Fitting a nanobody to ribosome-binding factor A

The surface this nanobody covers on ribosome-binding factor A is mostly helical, with a short loop alongside. It mixes a phenylalanine and other nonpolar side chains with acidic residues and lysines. Every structure and binding outcome here comes from computation, not measurement.

The target sequence: MPKYKIKRIASDIERYLCDIIINEANDEILKSITITGCDLTNDLSYCKVYFTSLLEMDKKSLEKELNEAAPFLRGKLSKMIEIRHTPELKFIYDESISYGEKIENIIENLNREG

The starting nanobody: QVQLQESGGGLVQAGGSLRLSCAASGRTSIIKVMGWFRQAPGKEREFVAAVEWSDGSTYNADSVKGRFTISRDNAKNTVSLQMNSLKPEDTAVYYCAADDTGILTSRSANYWGQGTQVTVSS

The two are predicted to dock like this:
Amino acid sequence: MPKYKIKRIASDIERYLCDIIINEANDEILKSITITGCDLTNDLSYCKVYFTSLLEMDKKSLEKELNEAAPFLRGKLSKMIEIRHTPELKFIYDESISYGEKIENIIENLNREG
Amino acid sequence: QVQLQESGGGLVQAGGSLRLSCAASGRTSIIKVMGWFRQAPGKEREFVAAVEWSDGSTYNADSVKGRFTISRDNAKNTVSLQMNSLKPEDTAVYYCAADDTGILTSRSANYWGQGTQVTVSS
Repeated sequence: MPKYKIKRIASDIERYLCDIIINEANDEILKSITITGCDLTNDLSYCKVYFTSLLEMDKKSLEKELNEAAPFLRGKLSKMIEIRHTPELKFIYDESISYGEKIENIIENLNREG
Repeated sequence: QVQLQESGGGLVQAGGSLRLSCAASGRTSIIKVMGWFRQAPGKEREFVAAVEWSDGSTYNADSVKGRFTISRDNAKNTVSLQMNSLKPEDTAVYYCAADDTGILTSRSANYWGQGTQVTVSS
């Protein structure tokens, strides 16, 4: 599989997952996440989905909630994606971004209340 | 607004079969997805299977694929879980759950039954 085709499919997965969550999730945790990237294997069988969240919540709990939803998200994705085999999904918290974003949001909230 | 009642739990030998049922009552028109979770002693609640109310699409946890089949009866507002080839590790309290959106998780489900015990003897 050419690298640009894998990157295009990964970008589509990212967009479709965001749409699915926005339109169909009732859980505020699921609605709070930002997908920061997808690592799709060359054979299209597996996709690591990296995310951040602005919620002040345990990272293991966030991963648990998202990975519990993975069969649903994969099922919904399979109806939108044009490849024959929909990859298995694994949600992984993106630690490098969430620390900085969390601090910036706290500072902004203090300025608004000040 | 929605009440869920499980039935069909019990004791069964390994390799055996059991059929669980969940009846929904009350304001059932808001249900978009129904399904099953289970919780074994000392373990966290885990997703088992679910069905979309509109088009009948089903979703199964990997641990039960090929052994459990979820089905719906829209006329009776029920879902059933046919459990075949049961193993001792399937022993758990099984909970029916429902939600008014399209994704069912243990945290997001709006409506829960009281649970029914399934025990698989070795």

Residues are numbered sequentially along each chain, not by an antibody scheme. Each design is made from the running best, initially this nanobody, whose binding loops are called CDR1, CDR2 and CDR3.

Does D99->Y + T101->K make a better binder? In CDR3, D99 has no stable target contact, while T101 rests on the target's N26. No, it is predicted to be a poorer binder. The nanobody cannot be placed reliably on the target, so contacts offer no explanation.

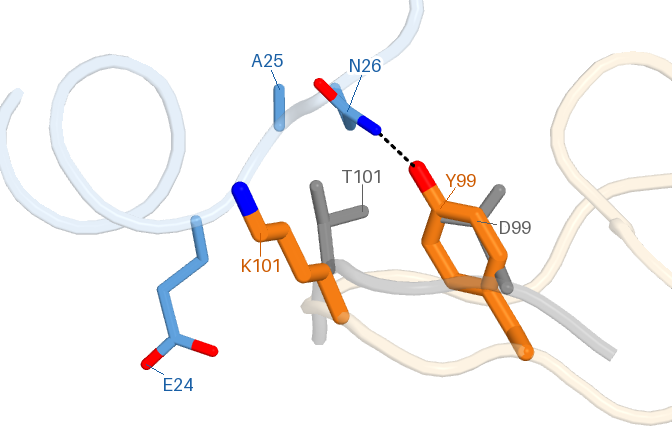
D99->Y + T101->K near target E24, A25 and N26, with old side chains gray, new ones orange and target residues blue. The close-ups each come from a single predicted structure, whose polar contacts are dashed; the discussion ignores those that don't recur across predictions.

Is Y59->G + T101->S tolerated without loss of affinity? Y59 in CDR2 lies against target F72 and G75, and T101 against target N26. No, predicted affinity falls sharply, and no dependable pose emerges. Removing an aromatic ring from beside F72 is a plausible cause, though the paired substitutions cannot be separated.

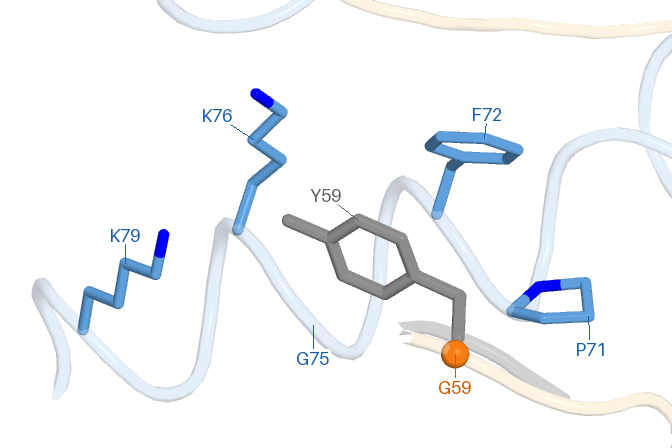
Y59->G laid onto the earlier design's pose, near target P71, F72 and G75.

Does D100->E, at a CDR3 residue that only grazes target N26, leave the target bound more firmly? No, about as firmly in the prediction. The glutamate keeps the charge and finds no lasting partner, so probably little changes. The starting nanobody remains the running best.

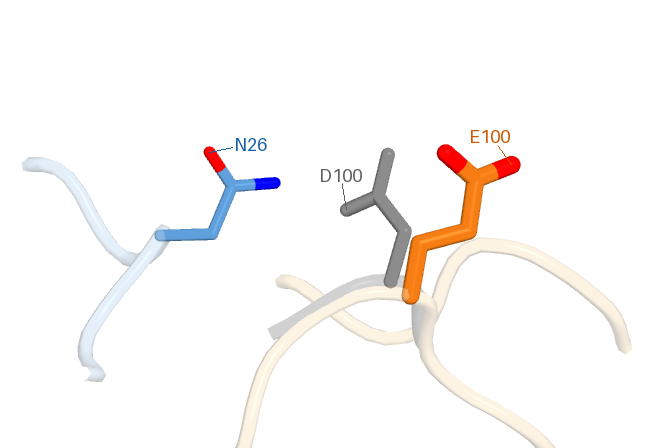
D100->E beside target N26.

Is the V33->T + T101->K version a better binder? V33 in CDR1 touches target F72, and T101 touches target N26. Yes, it is predicted to bind better and becomes the running best. T33 stays on F72, while K101 extends along target E24, A25 and N26. Binder D99 and D100 gain hydrogen bonds to N26, and binder I103 a backbone bond to E24, though binder S106 loses a bond to target E68. A long, positive side chain may suit this acidic stretch, but lysine also featured in a poorer design and cannot take sole credit.

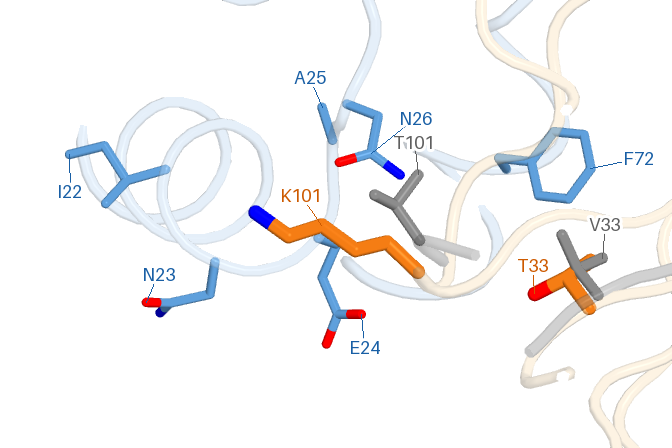
V33->T + T101->K with target E24, A25, N26 and F72.

Can the binder take R107->A without losing affinity? This CDR3 arginine currently leans on target D27 and I29. Yes, and predicted affinity even improves, so the substitution is carried forward. A107 sits against target E65 and hydrogen-bonds to it through the backbone, while binder R45 gains a backbone bond to target K64. The smaller residue may let the loop settle against the helix, outweighing lost salt bridges to target K64 and K79.

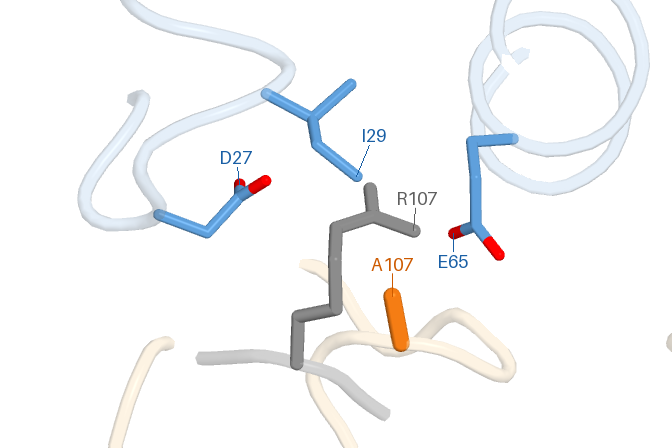
R107->A with target D27, I29 and E65.

Is the target held more firmly with G102->S, where the CDR3 glycine merely brushes target F72? No, the computed hold is about the same, and glycine stays. Serine hydrogen-bonds to target E24 and K76, but binder T33 and K101 lose contacts. The gains and losses may cancel, especially as new hydrogen bonds must replace bonds to water.

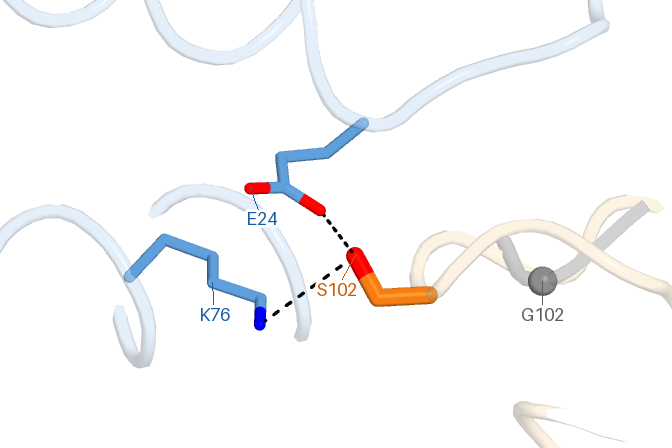
G102->S with target E24 and K76.

Does Y59->F + T105->I improve on the running best? Y59 touches target P71 and F72, while T105 in CDR3 hydrogen-bonds to target E65 and rests on E68 and A69. No, the prediction is a far poorer binder. F59 still meets F72, and I105 reaches target D27 and I29, but the bond to E65 is gone. Both substitutions remove a hydroxyl, and losing threonine's among acidic neighbors may be especially costly.

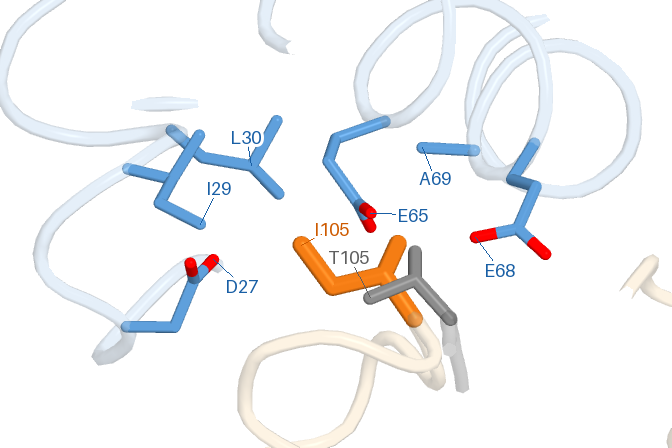
T105->I among target D27, I29, E65, E68 and A69.

Does affinity survive I103->V? This CDR3 isoleucine nestles against target L30, A69, F72 and K76. No, much of the predicted affinity is lost. Valine keeps only A69 and F72, and binder T33 and F47 also come away from F72. Just one carbon shorter, it seems to underfill a largely nonpolar patch.

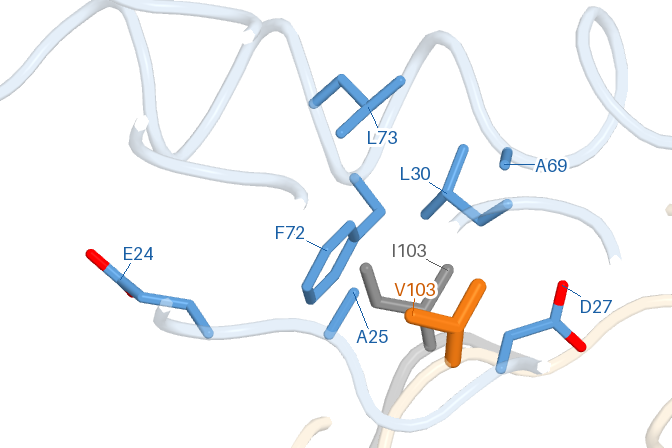
I103->V with target L30, A69, F72 and L73.

Would A50->N + I103->N tighten the grip? A50 in CDR2 touches target F72, and I103 occupies that same nonpolar patch. No, the modelled grip is far weaker. N50 has no steady partner, while N103 touches target L30 and F72 and hydrogen-bonds to D27. Binder T33, F47 and L104 all lose F72, suggesting that polar amides suit this region badly.

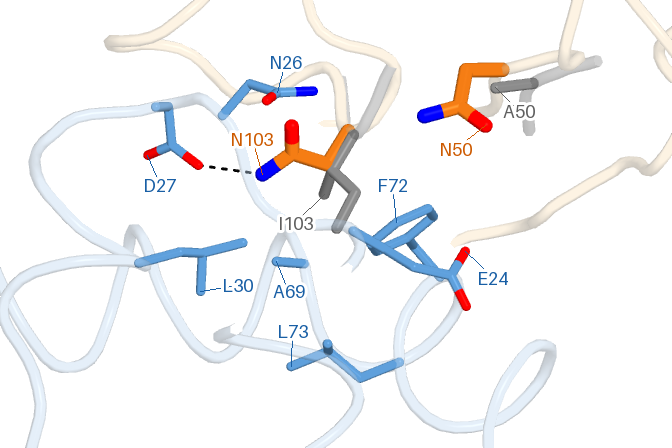
A50->N + I103->N with target D27, L30, A69 and F72.

Is a binder carrying S57->D + D99->V better? S57 in CDR2 scarcely reaches target K79, and D99 has no persistent target contact in the running best. Yes, it is the better binder by prediction, and both substitutions are kept. D57 forms a salt bridge with K79, binder K32 and K65 form others with target E24 and E88 respectively, and binder T33, F47 and A50 leave target F72. Charge pairing is a likely contributor, although V99, without a steady contact itself, could act through loop shape.

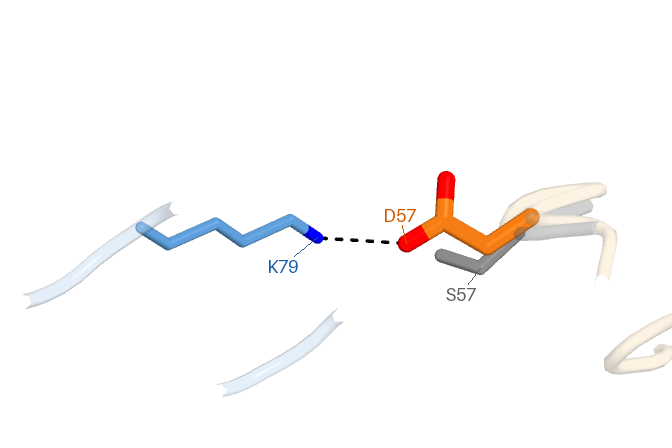
S57->D beside target K79.

Is I103->H tolerated? The isoleucine now contacts target E24, A25, L30, A69 and F72. No, computed affinity drops steeply. Histidine keeps L30, A69 and F72 and hydrogen-bonds to target D27, but loses E24 and A25, and binder K32 gives up its salt bridge. A flat, polar ring probably fits less well than a branched hydrocarbon.

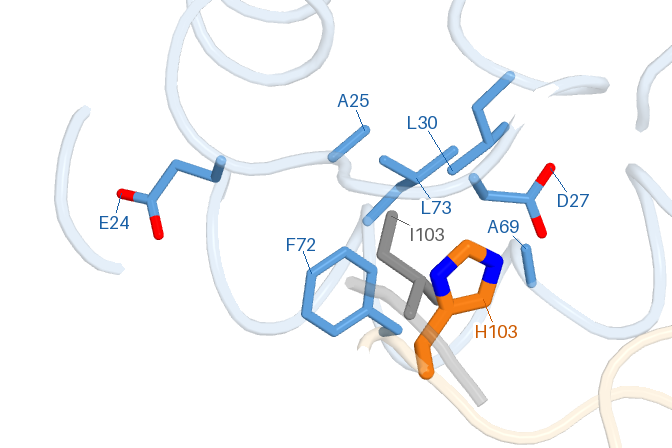
I103->H with target E24, D27, L30, A69 and F72.

Does K32->R + T105->W secure the target more firmly? K32 in CDR1 pairs with target E24, and T105 bonds to target E65 while touching E68 and A69. No, far less firmly, according to the prediction. No reliable arrangement is found, so it is only an inference that tryptophan is too bulky to sit against the helix.

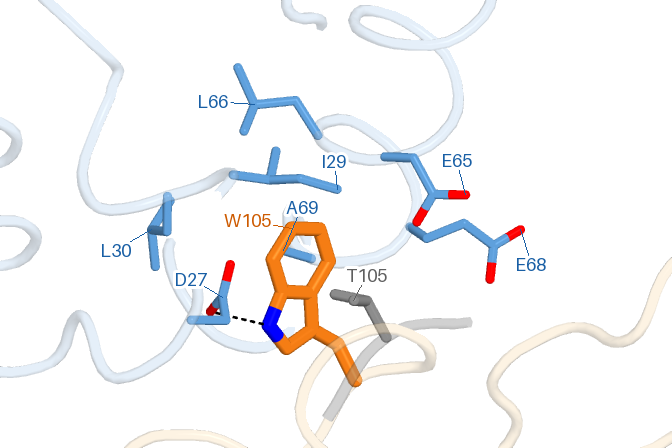
T105->W among target I29, L30, E65, E68 and A69.

Does Y59->R + S106->A yield a better binder? Y59 lies on target P71 and F72, and S106 in CDR3 hydrogen-bonds to target K64 and E68. No, it is expected to be a much poorer one, and its position on the target is uncertain. The pair removes both an aromatic ring and a hydrogen-bonding hydroxyl, and either loss could matter.

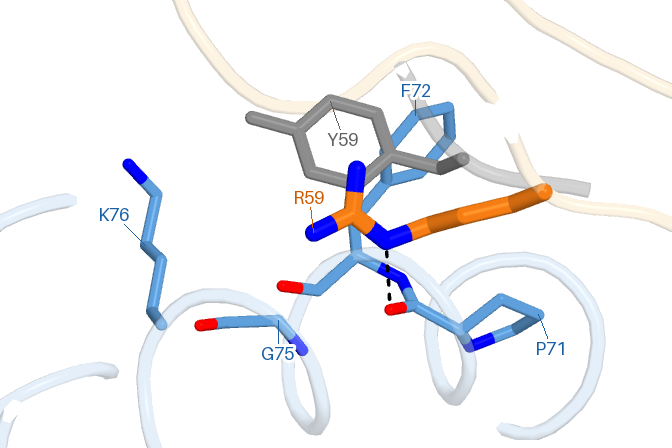
Y59->R near target P71, F72, G75 and K76.

Can S106->H + A107->F be made at no cost in affinity? S106 bonds to target K64 and E68, and A107 to target E65 through its backbone. No, predicted affinity declines. H106 keeps bonding to E68 but only touches K64, while F107 meets target I29 and E65 without the backbone bond. The larger rings may ease the loop out of position.

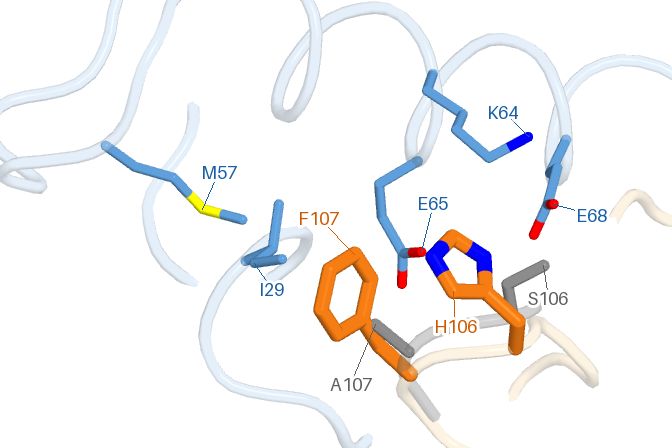
S106->H + A107->F with target I29, K64, E65 and E68.

Is binding firmer with S106->N + S108->G? Of these CDR3 serines, S106 bonds to target K64 and E68, and S108 rests on target D27. No, it is modelled as much weaker. N106 retains E68 but loses K64, and G108 trades D27 for a backbone bond to target N26. Contacts with target F72 return, so the interface does not readily explain so large a drop. Glycine's flexibility may contribute.

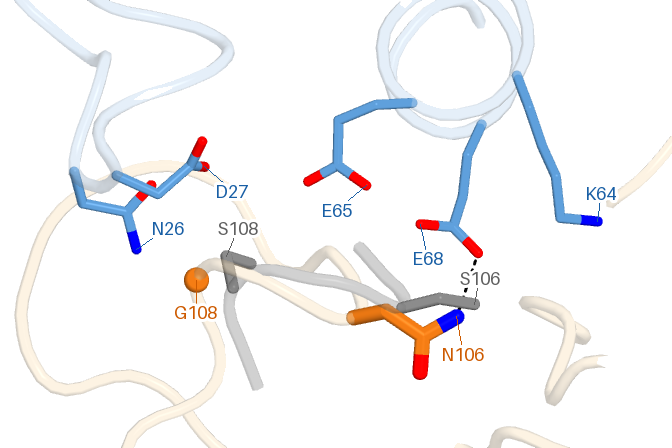
S106->N + S108->G with target N26, D27, K64 and E68.

Is the I103->Y + S106->R design the better binder? I103 fills the patch around target L30, A69 and F72, and S106 bonds to target K64 and E68. No, it is predicted to be far poorer. There is no trustworthy complex to inspect, but both replacements are larger and could crowd the interface.

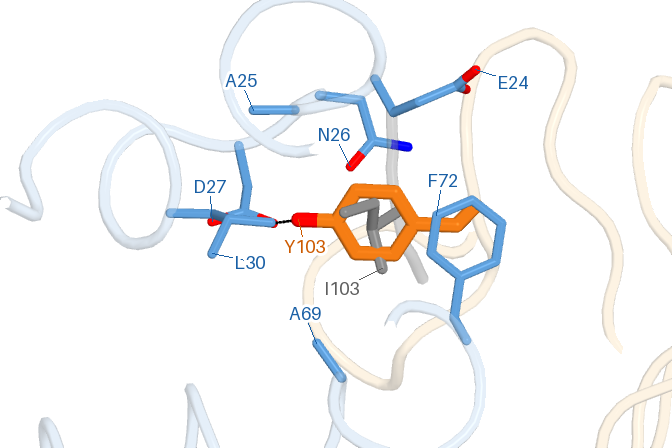
I103->Y near target E24, D27, L30, A69 and F72.

Is affinity preserved with T105->S + A107->R? Both original residues hydrogen-bond to target E65, and T105 also touches target E68 and A69. No, the predicted loss is large. S105 bonds to target D27 and E65 but leaves E68 and A69, while R107 exchanges the backbone bond for a salt bridge to E65. Binder S106 also loses its bond to target K64. Close fit seems to matter more here than an added charge pair.

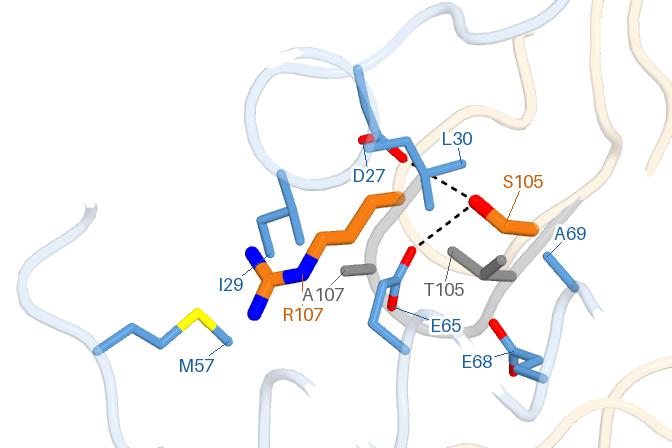
T105->S + A107->R with target D27, I29, E65, E68 and A69.

The best design overall carries V33->T + S57->D + D99->V + T101->K + R107->A. It is predicted to bind far better than the starting nanobody, with a confidently modelled interface.

Its sequence: QVQLQESGGGLVQAGGSLRLSCAASGRTSIIKTMGWFRQAPGKEREFVAAVEWSDGDTYNADSVKGRFTISRDNAKNTVSLQMNSLKPEDTAVYYCAAVDKGILTSASANYWGQGTQVTVSS

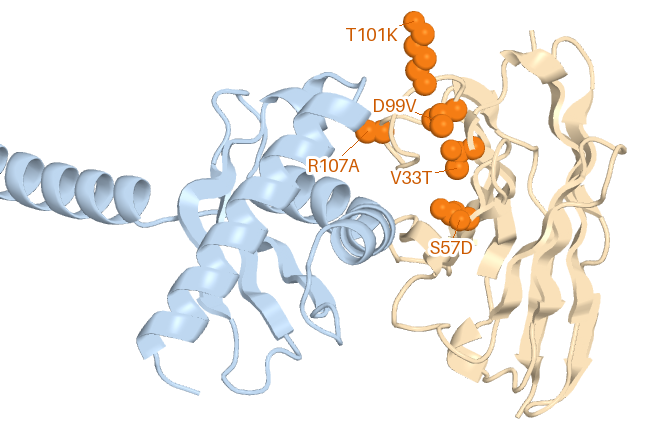
The whole final complex, with the target pale blue, the binder pale orange and side chains that differ from the start as orange spheres.

What the predictions favor at the center of this interface is isoleucine at binder position 103, against target L30, A69 and F72. Valine and histidine each fare far worse alone, as do asparagine and tyrosine in pairs. They also favor keeping binder Y59 on target P71 and F72, though it is only ever changed alongside another residue.

Along the target helix bearing K64, E65 and E68, the predictions favor compact binder residues: threonine at 105 and serine at 106 for their hydrogen bonds, and alanine at 107, the only improvement isolated by a single substitution. Around the edge they favor complementary charges, with binder K32, E52 and D57 facing target E24, K76 and K79 respectively, and binder K101 beside the acidic loop, although none is tested alone. The changes to avoid are polar side chains in the nonpolar center, extra bulk at binder positions 105 to 107, and new hydrogen bonds or salt bridges bought at the expense of close fit.